Scientist: The target is a bacterial oxidoreductase, with this sequence: MSCTFDMVPETVDHLDEVGLRRVFGCFPCGVIAVCAMVDPQPVGMAASSFTSVSVDPPLVSICVQNCSTTWPKLRDRPRLGVSVLAEGHDAACMSLSRKEGNRFAGVFWSELSSGGVVIAGAGAWLDCRPYAEIPAGDHLIALLEICAVRADPETPPLVFHGSRFRRLESR

The starting minibinder is: MLSFEELKELVRKFEKSMKPSDFDKSFLKQVLKSADDFQEVMSIEQFYQQLKDFLKSRGGDSEIAKEILKKLQ

The two are predicted to dock like this:
Amino acid sequence: MSCTFDMVPETVDHLDEVGLRRVFGCFPCGVIAVCAMVDPQPVGMAASSFTSVSVDPPLVSICVQNCSTTWPKLRDRPRLGVSVLAEGHDAACMSLSRKEGNRFAGVFWSELSSGGVVIAGAGAWLDCRPYAEIPAGDHLIALLEICAVRADPETPPLVFHGSRFRRLESR
Amino acid sequence: MLSFEELKELVRKFEKSMKPSDFDKSFLKQVLKSADDFQEVMSIEQFYQQLKDFLKSRGGDSEIAKEILKKLQ
Repeated sequence: MSCTFDMVPETVDHLDEVGLRRVFGCFPCGVIAVCAMVDPQPVGMAASSFTSVSVDPPLVSICVQNCSTTWPKLRDRPRLGVSVLAEGHDAACMSLSRKEGNRFAGVFWSELSSGGVVIAGAGAWLDCRPYAEIPAGDHLIALLEICAVRADPETPPLVFHGSRFRRLESR
Repeated sequence: MLSFEELKELVRKFEKSMKPSDFDKSFLKQVLKSADDFQEVMSIEQFYQQLKDFLKSRGGDSEIAKEILKKLQ
């Protein structure tokens, strides 16, 4: 062990997939959908690895599994619609994560003039273009440059924590 | 076929009659916001198709889903 602090042995999680996912699940995240038209159909995926990165240039990031079969369809689109999902979008998130069938059947969506696709009722829409990709182990980090935005900060967000969807409590 | 305004009024009535903790209530609030978002860029026919698809995907046995579909006919 090269760690600079001691850990109590009976409370230490193992450094394997189960232990790591347990630890990662302790961090509450928002949920986004990344979507675009790939004619004649919308294509999209949900992600909880969204982060604001930079103001100038205006950048956000998502982490994408190297084995994703969806990201190859999106990565070369001129524009990608990013929707910050809201309370009530649990079913939409599940639909956008399906392996088979029409991912958009249970989803309210619209094409932007840019060719990006956004989810209705989202707390924010970001009309983005691909900026860069960075290898990151079994993932890549996709950086997206924001071209246009719309936000409604009063919209209650969809939260992902402990491998479950949650809602924020109003104060 | 209802207009966007008539549809929003119908959904508002359902939304207000539901308990605050009902998950469908929060989703119906999102539908109302989405109608406001999309009414300038989407035809009412396109919105109806997505609403029908949504209601089917929630399992067509929902009493709320059946009630909404009846009123859209």

Colleague: All the structures and outcomes here are model predictions, untested by experiment.

Scientist: What happens with F to K at position 38, in the binder's second helix?

Colleague: Predicted binding is much weaker. F38 lies against target W109, S110, V118, A120 and W125, whereas the lysine variant has no reliably modelled placement. Burying a charge in this largely nonpolar patch is probably costly. The starting design remains the baseline.

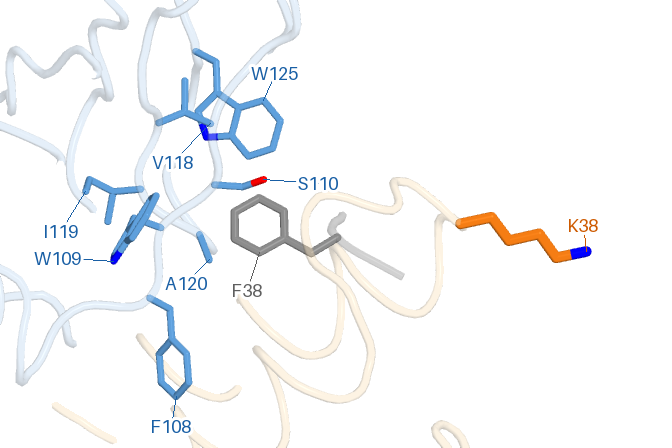
F to K at 38, overlaid on the baseline pose near target W109, V118 and W125, with the old side chain gray, the new one orange and target residues blue. The close-ups each come from a single predicted structure, whose polar contacts are dashed; the discussion ignores those that don't recur across predictions.

Scientist: And S to N at loop position 21?

Colleague: That is predicted to be neutral, so the baseline stays. Either small polar residue only grazes target R167. Elsewhere, binder S34 and F38 take over from F27 and V31 against target F108, while binder K33 gains target G121 and binder F23 loses target D90.

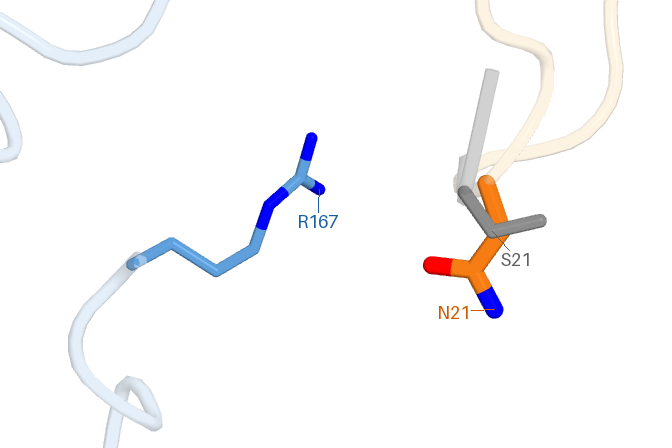
S to N at 21, with target R167.

Scientist: What about Q to W at position 50, in the third helix?

Colleague: It is predicted to diminish binding sharply, and is dropped. Q50 rests against target F108 and W109 and hydrogen-bonds to the W109 backbone. The variant cannot be positioned with confidence; a bulky indole may neither fit there nor reproduce that bond.

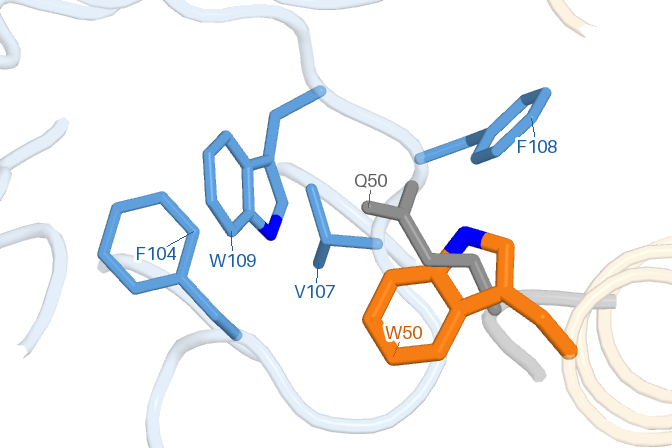
Q to W at 50, with target F108 and W109.

Scientist: How does E to A at position 9, in the first helix, fare?

Colleague: Predicted binding is stronger, and this variant becomes the baseline. Neither residue makes lasting contact with the target. The binder repositions, with the same contact exchanges seen in the neutral variant at 21, so those don't explain the gain. Alanine's preference for helices might contribute.

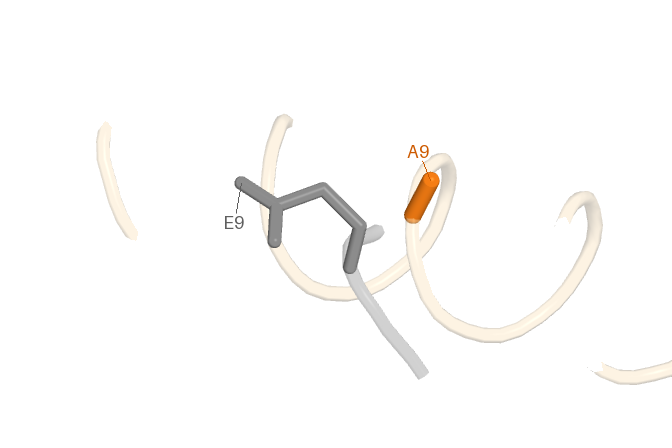
E to A at 9, with no target residue close enough to draw.

Scientist: What does F to W at position 54, in the third helix, do?

Colleague: It is predicted to be strongly deleterious, so F54 stays. Both rings touch target G106 and F108. Binder Q30 gains a hydrogen bond to target H89, but binder M42 and Q50 lose their packing against target S110 and W109, respectively. The larger ring may disturb the neighbouring fit.

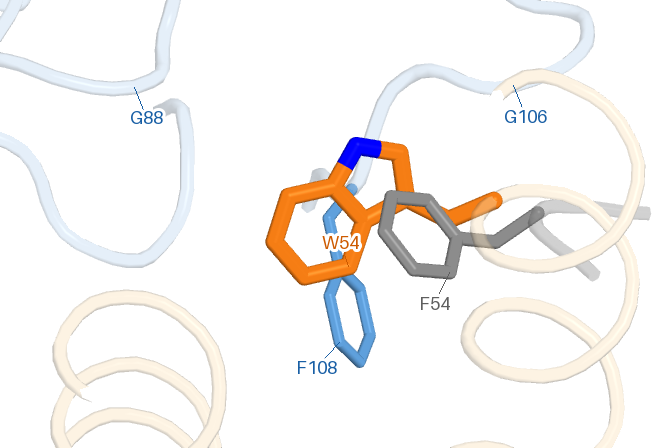
F to W at 54, with target G88, G106 and F108.

Scientist: And Q to R at position 46, in the same helix?

Colleague: This is predicted to boost binding, and joins A9 in the baseline. Glutamine has no persistent target contact, while arginine just reaches target W109 and E111. A long, positive side chain plausibly suits the acidic E111, though the contact is light.

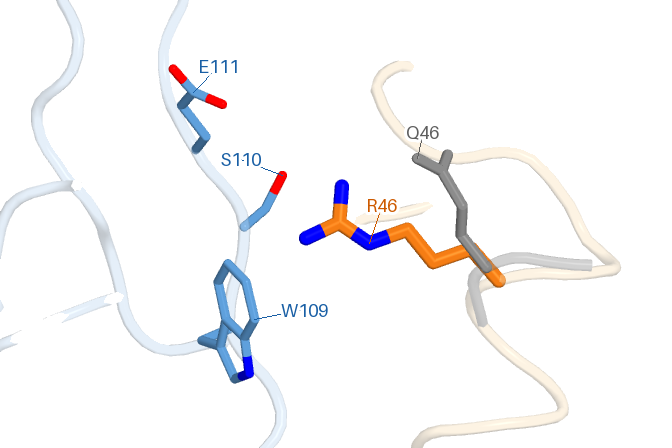
Q to R at 46, with target W109, S110 and E111.

Scientist: What about F to H at position 54?

Colleague: Predicted binding is far weaker, and the baseline is unchanged. Histidine keeps the contacts with target G106 and F108, and even hydrogen-bonds to the G106 backbone. Taken with the tryptophan result, this suggests the site prefers both phenylalanine's size and its wholly nonpolar ring.

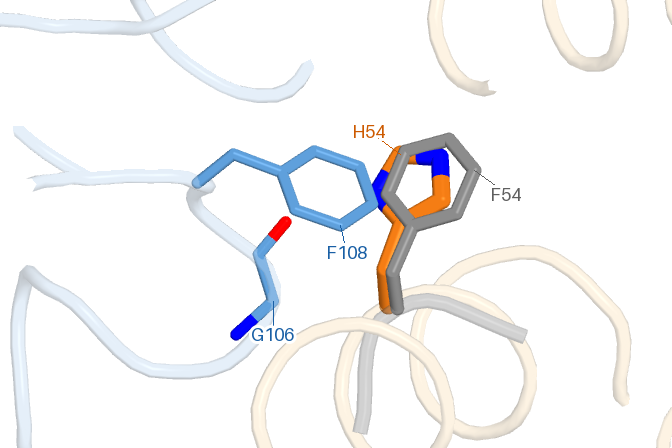
F to H at 54, with target G106 and F108.

Scientist: And S to T at position 57, further along that helix?

Colleague: The substitution is predicted to diminish binding greatly, so it is left out. Serine brushes target G106; threonine loses that touch, and the binder settles differently. Binder F23 and F27 gain contacts around target G88 to D90, but binder S34 leaves target F108, and binder D37 loses target A120 and its hydrogen bond to the G121 backbone. Threonine's branching may sit poorly in this helix.

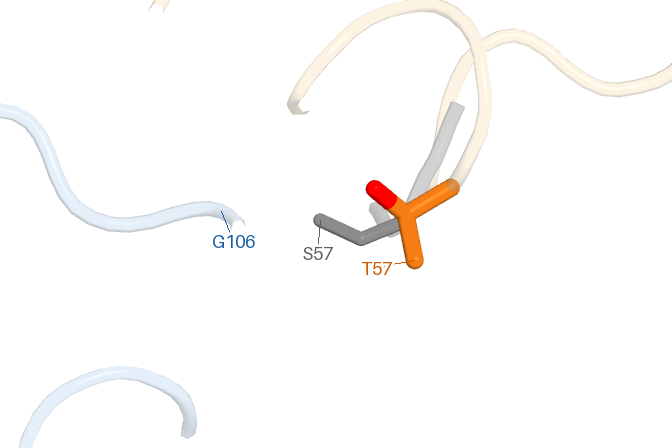
S to T at 57, with target G106.

Scientist: What comes of V to M at loop position 41?

Colleague: It is predicted to be beneficial, and is carried forward with A9 and R46. Valine only skims target S110, whereas methionine lies against target W125. Its longer, flexible, nonpolar side chain seems able to reach an aromatic surface that valine cannot.

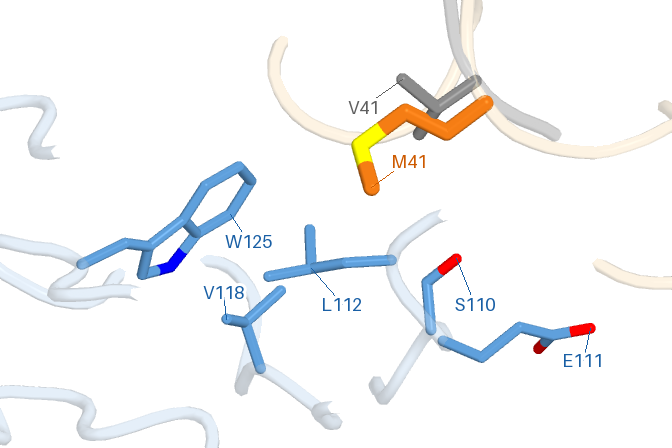
V to M at 41, with target S110, L112, V118 and W125.

Scientist: How does F to H at position 54 fare on this baseline?

Colleague: Again, predicted binding is much weaker, and F54 is retained. Here phenylalanine contacts target F108, while histidine also touches target G106 and bonds to its backbone. The added hydrogen bond apparently fails to repay the burial of a more polar ring.

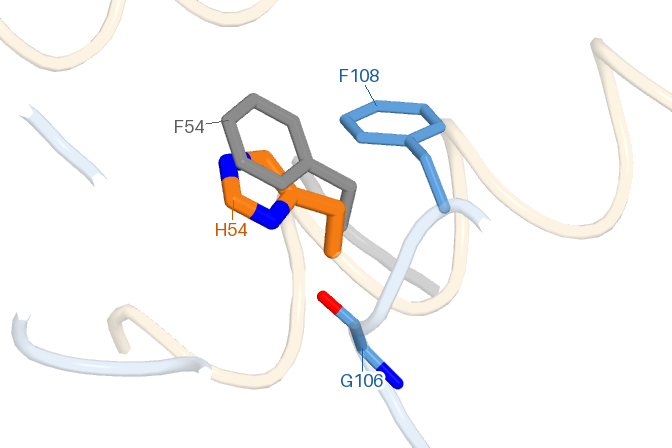
F to H at 54, with target G106 and F108.

Scientist: What about D to E at position 36, in the second helix?

Colleague: Predicted binding is essentially unchanged, as is the baseline. The substitution keeps the negative charge, and neither side chain engages the target consistently.

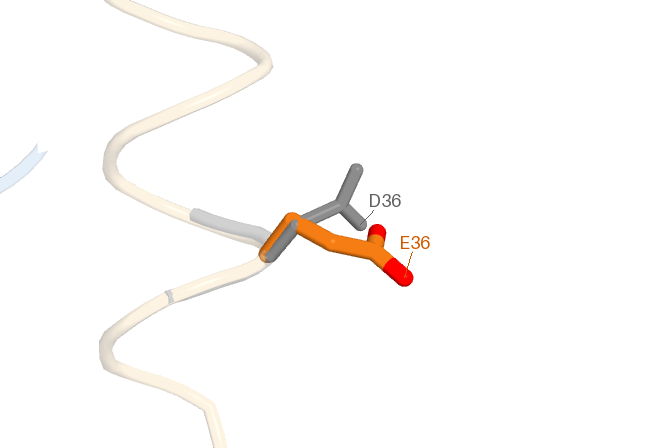
D to E at 36, with no target residue near enough to show.

Scientist: And S to A at position 34, nearby?

Colleague: This is predicted to be neutral, and isn't adopted. Both residues sit against target F108, although binder D37 loses its contact with target A120 in the variant. The serine hydroxyl appears dispensable.

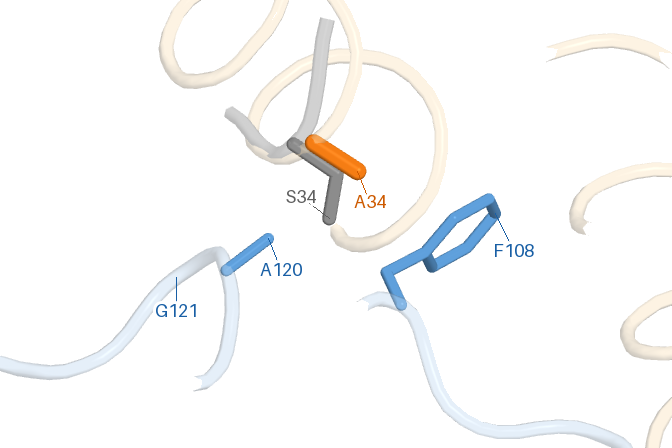
S to A at 34, with target F108, A120 and G121.

Scientist: What does K to M at position 29, also in that helix, do?

Colleague: It is predicted to be highly deleterious, so K29 stays. Neither residue maintains a target contact, and the only change is that binder Q50 regains packing with target W109. The contacts don't account for this loss.

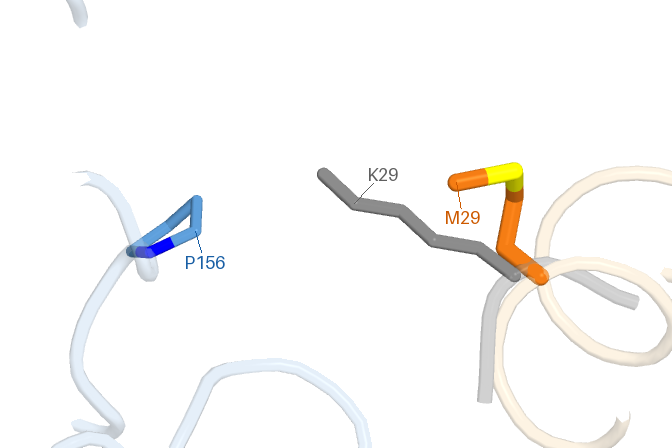
K to M at 29, with target P156.

Scientist: What about F to V at position 38?

Colleague: Predicted binding is about the same, and the baseline keeps F38. Phenylalanine spans target F108, W109, S110, A120 and W125, while valine makes only faint contact with S110 and A120. Binder V31 and S34 pick up target F108 and A120, respectively, perhaps compensating. The earlier lysine penalty may therefore reflect charge more than the missing ring, although that baseline was different.

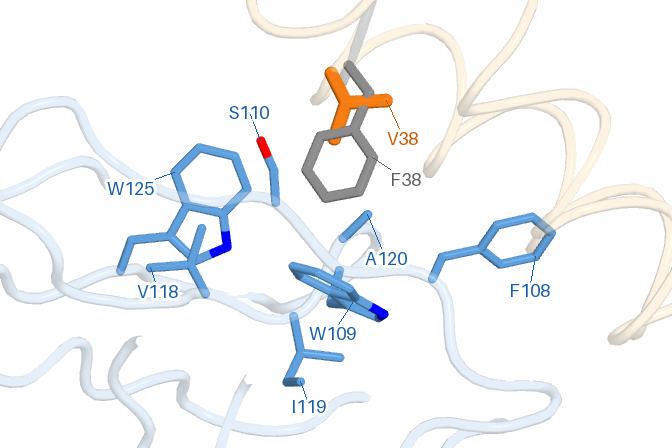
F to V at 38, with target F108, W109, S110, A120 and W125.

Scientist: And R to Y at position 46?

Colleague: That is predicted to diminish binding severely, so arginine remains. In the current baseline, R46 forms a salt bridge with target E111. Tyrosine cannot supply that charge, and the variant has no dependable modelled arrangement. Since uncharged glutamine is tolerated in earlier designs, the rigid ring may also fit badly.

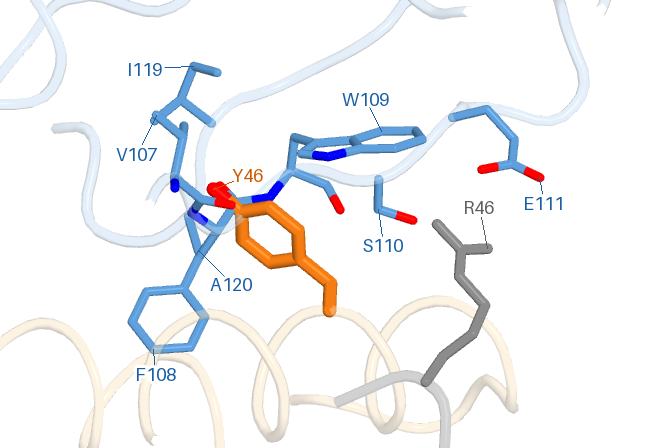
R to Y at 46, overlaid on the baseline pose near target W109, S110 and E111.

Scientist: How about S to D at position 26, in the second helix?

Colleague: The substitution is predicted to be neutral, and isn't kept. Serine lightly touches target G88, while aspartate forms a salt bridge with target R167. The cost of pulling water off those charges may cancel their attraction.

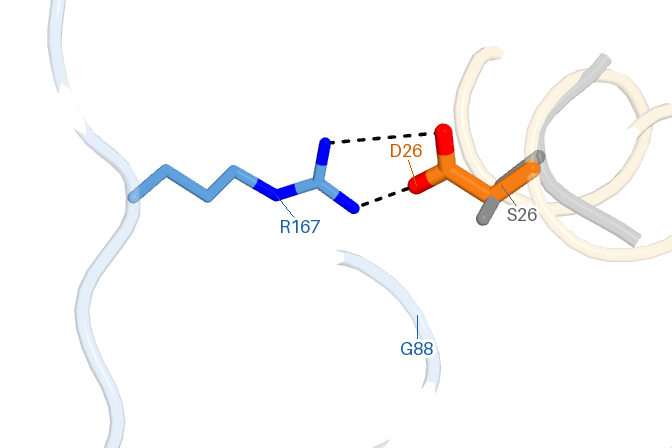
S to D at 26, with target G88 and R167.

Scientist: Which design is best overall?

Colleague: The one combining E to A at position 9, V to M at position 41 and Q to R at position 46. Its predicted binding is far stronger than the starting design's, and its interface is modelled with confidence. Its sequence is: MLSFEELKALVRKFEKSMKPSDFDKSFLKQVLKSADDFQEMMSIERFYQQLKDFLKSRGGDSEIAKEILKKLQ

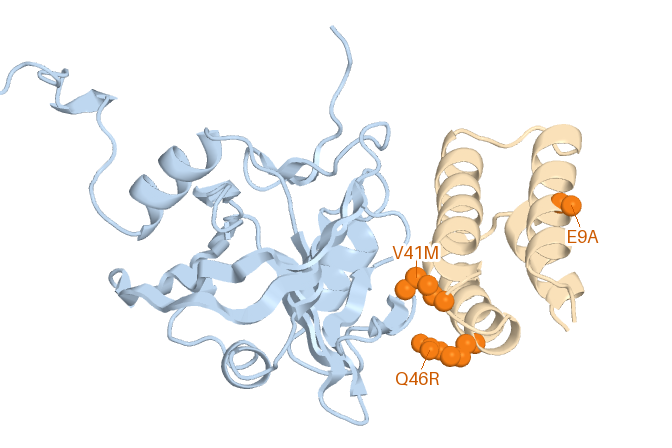
The whole final complex, with the target pale blue, the binder pale orange and side chains that differ from the start as orange spheres.

Scientist: So what does this target want from a binder?

Colleague: The predictions favor a mostly nonpolar cradle around target F108, formed by binder S34, F38, F47, Q50, L51 and F54. They favor phenylalanine at 54, glutamine at 50 to bond with the target's W109 backbone, and methionine at 41 to reach target W125. Position 38 accepts nonpolar phenylalanine or valine, and 34 accepts serine or alanine.

Complementary charges flank that core: binder R46 pairs with target E111, binder D37 with target R150, and binder K33 with target D152. Of those binder positions, only 46 is probed by substitution. Away from the contacts, alanine is favored over glutamate at 9.

The predictions argue against lysine at 38, bulky aromatics at 46 or 50, tryptophan or histidine at 54, threonine at 57 and methionine at 29. An extra hydrogen bond or salt bridge does not by itself ensure stronger predicted binding.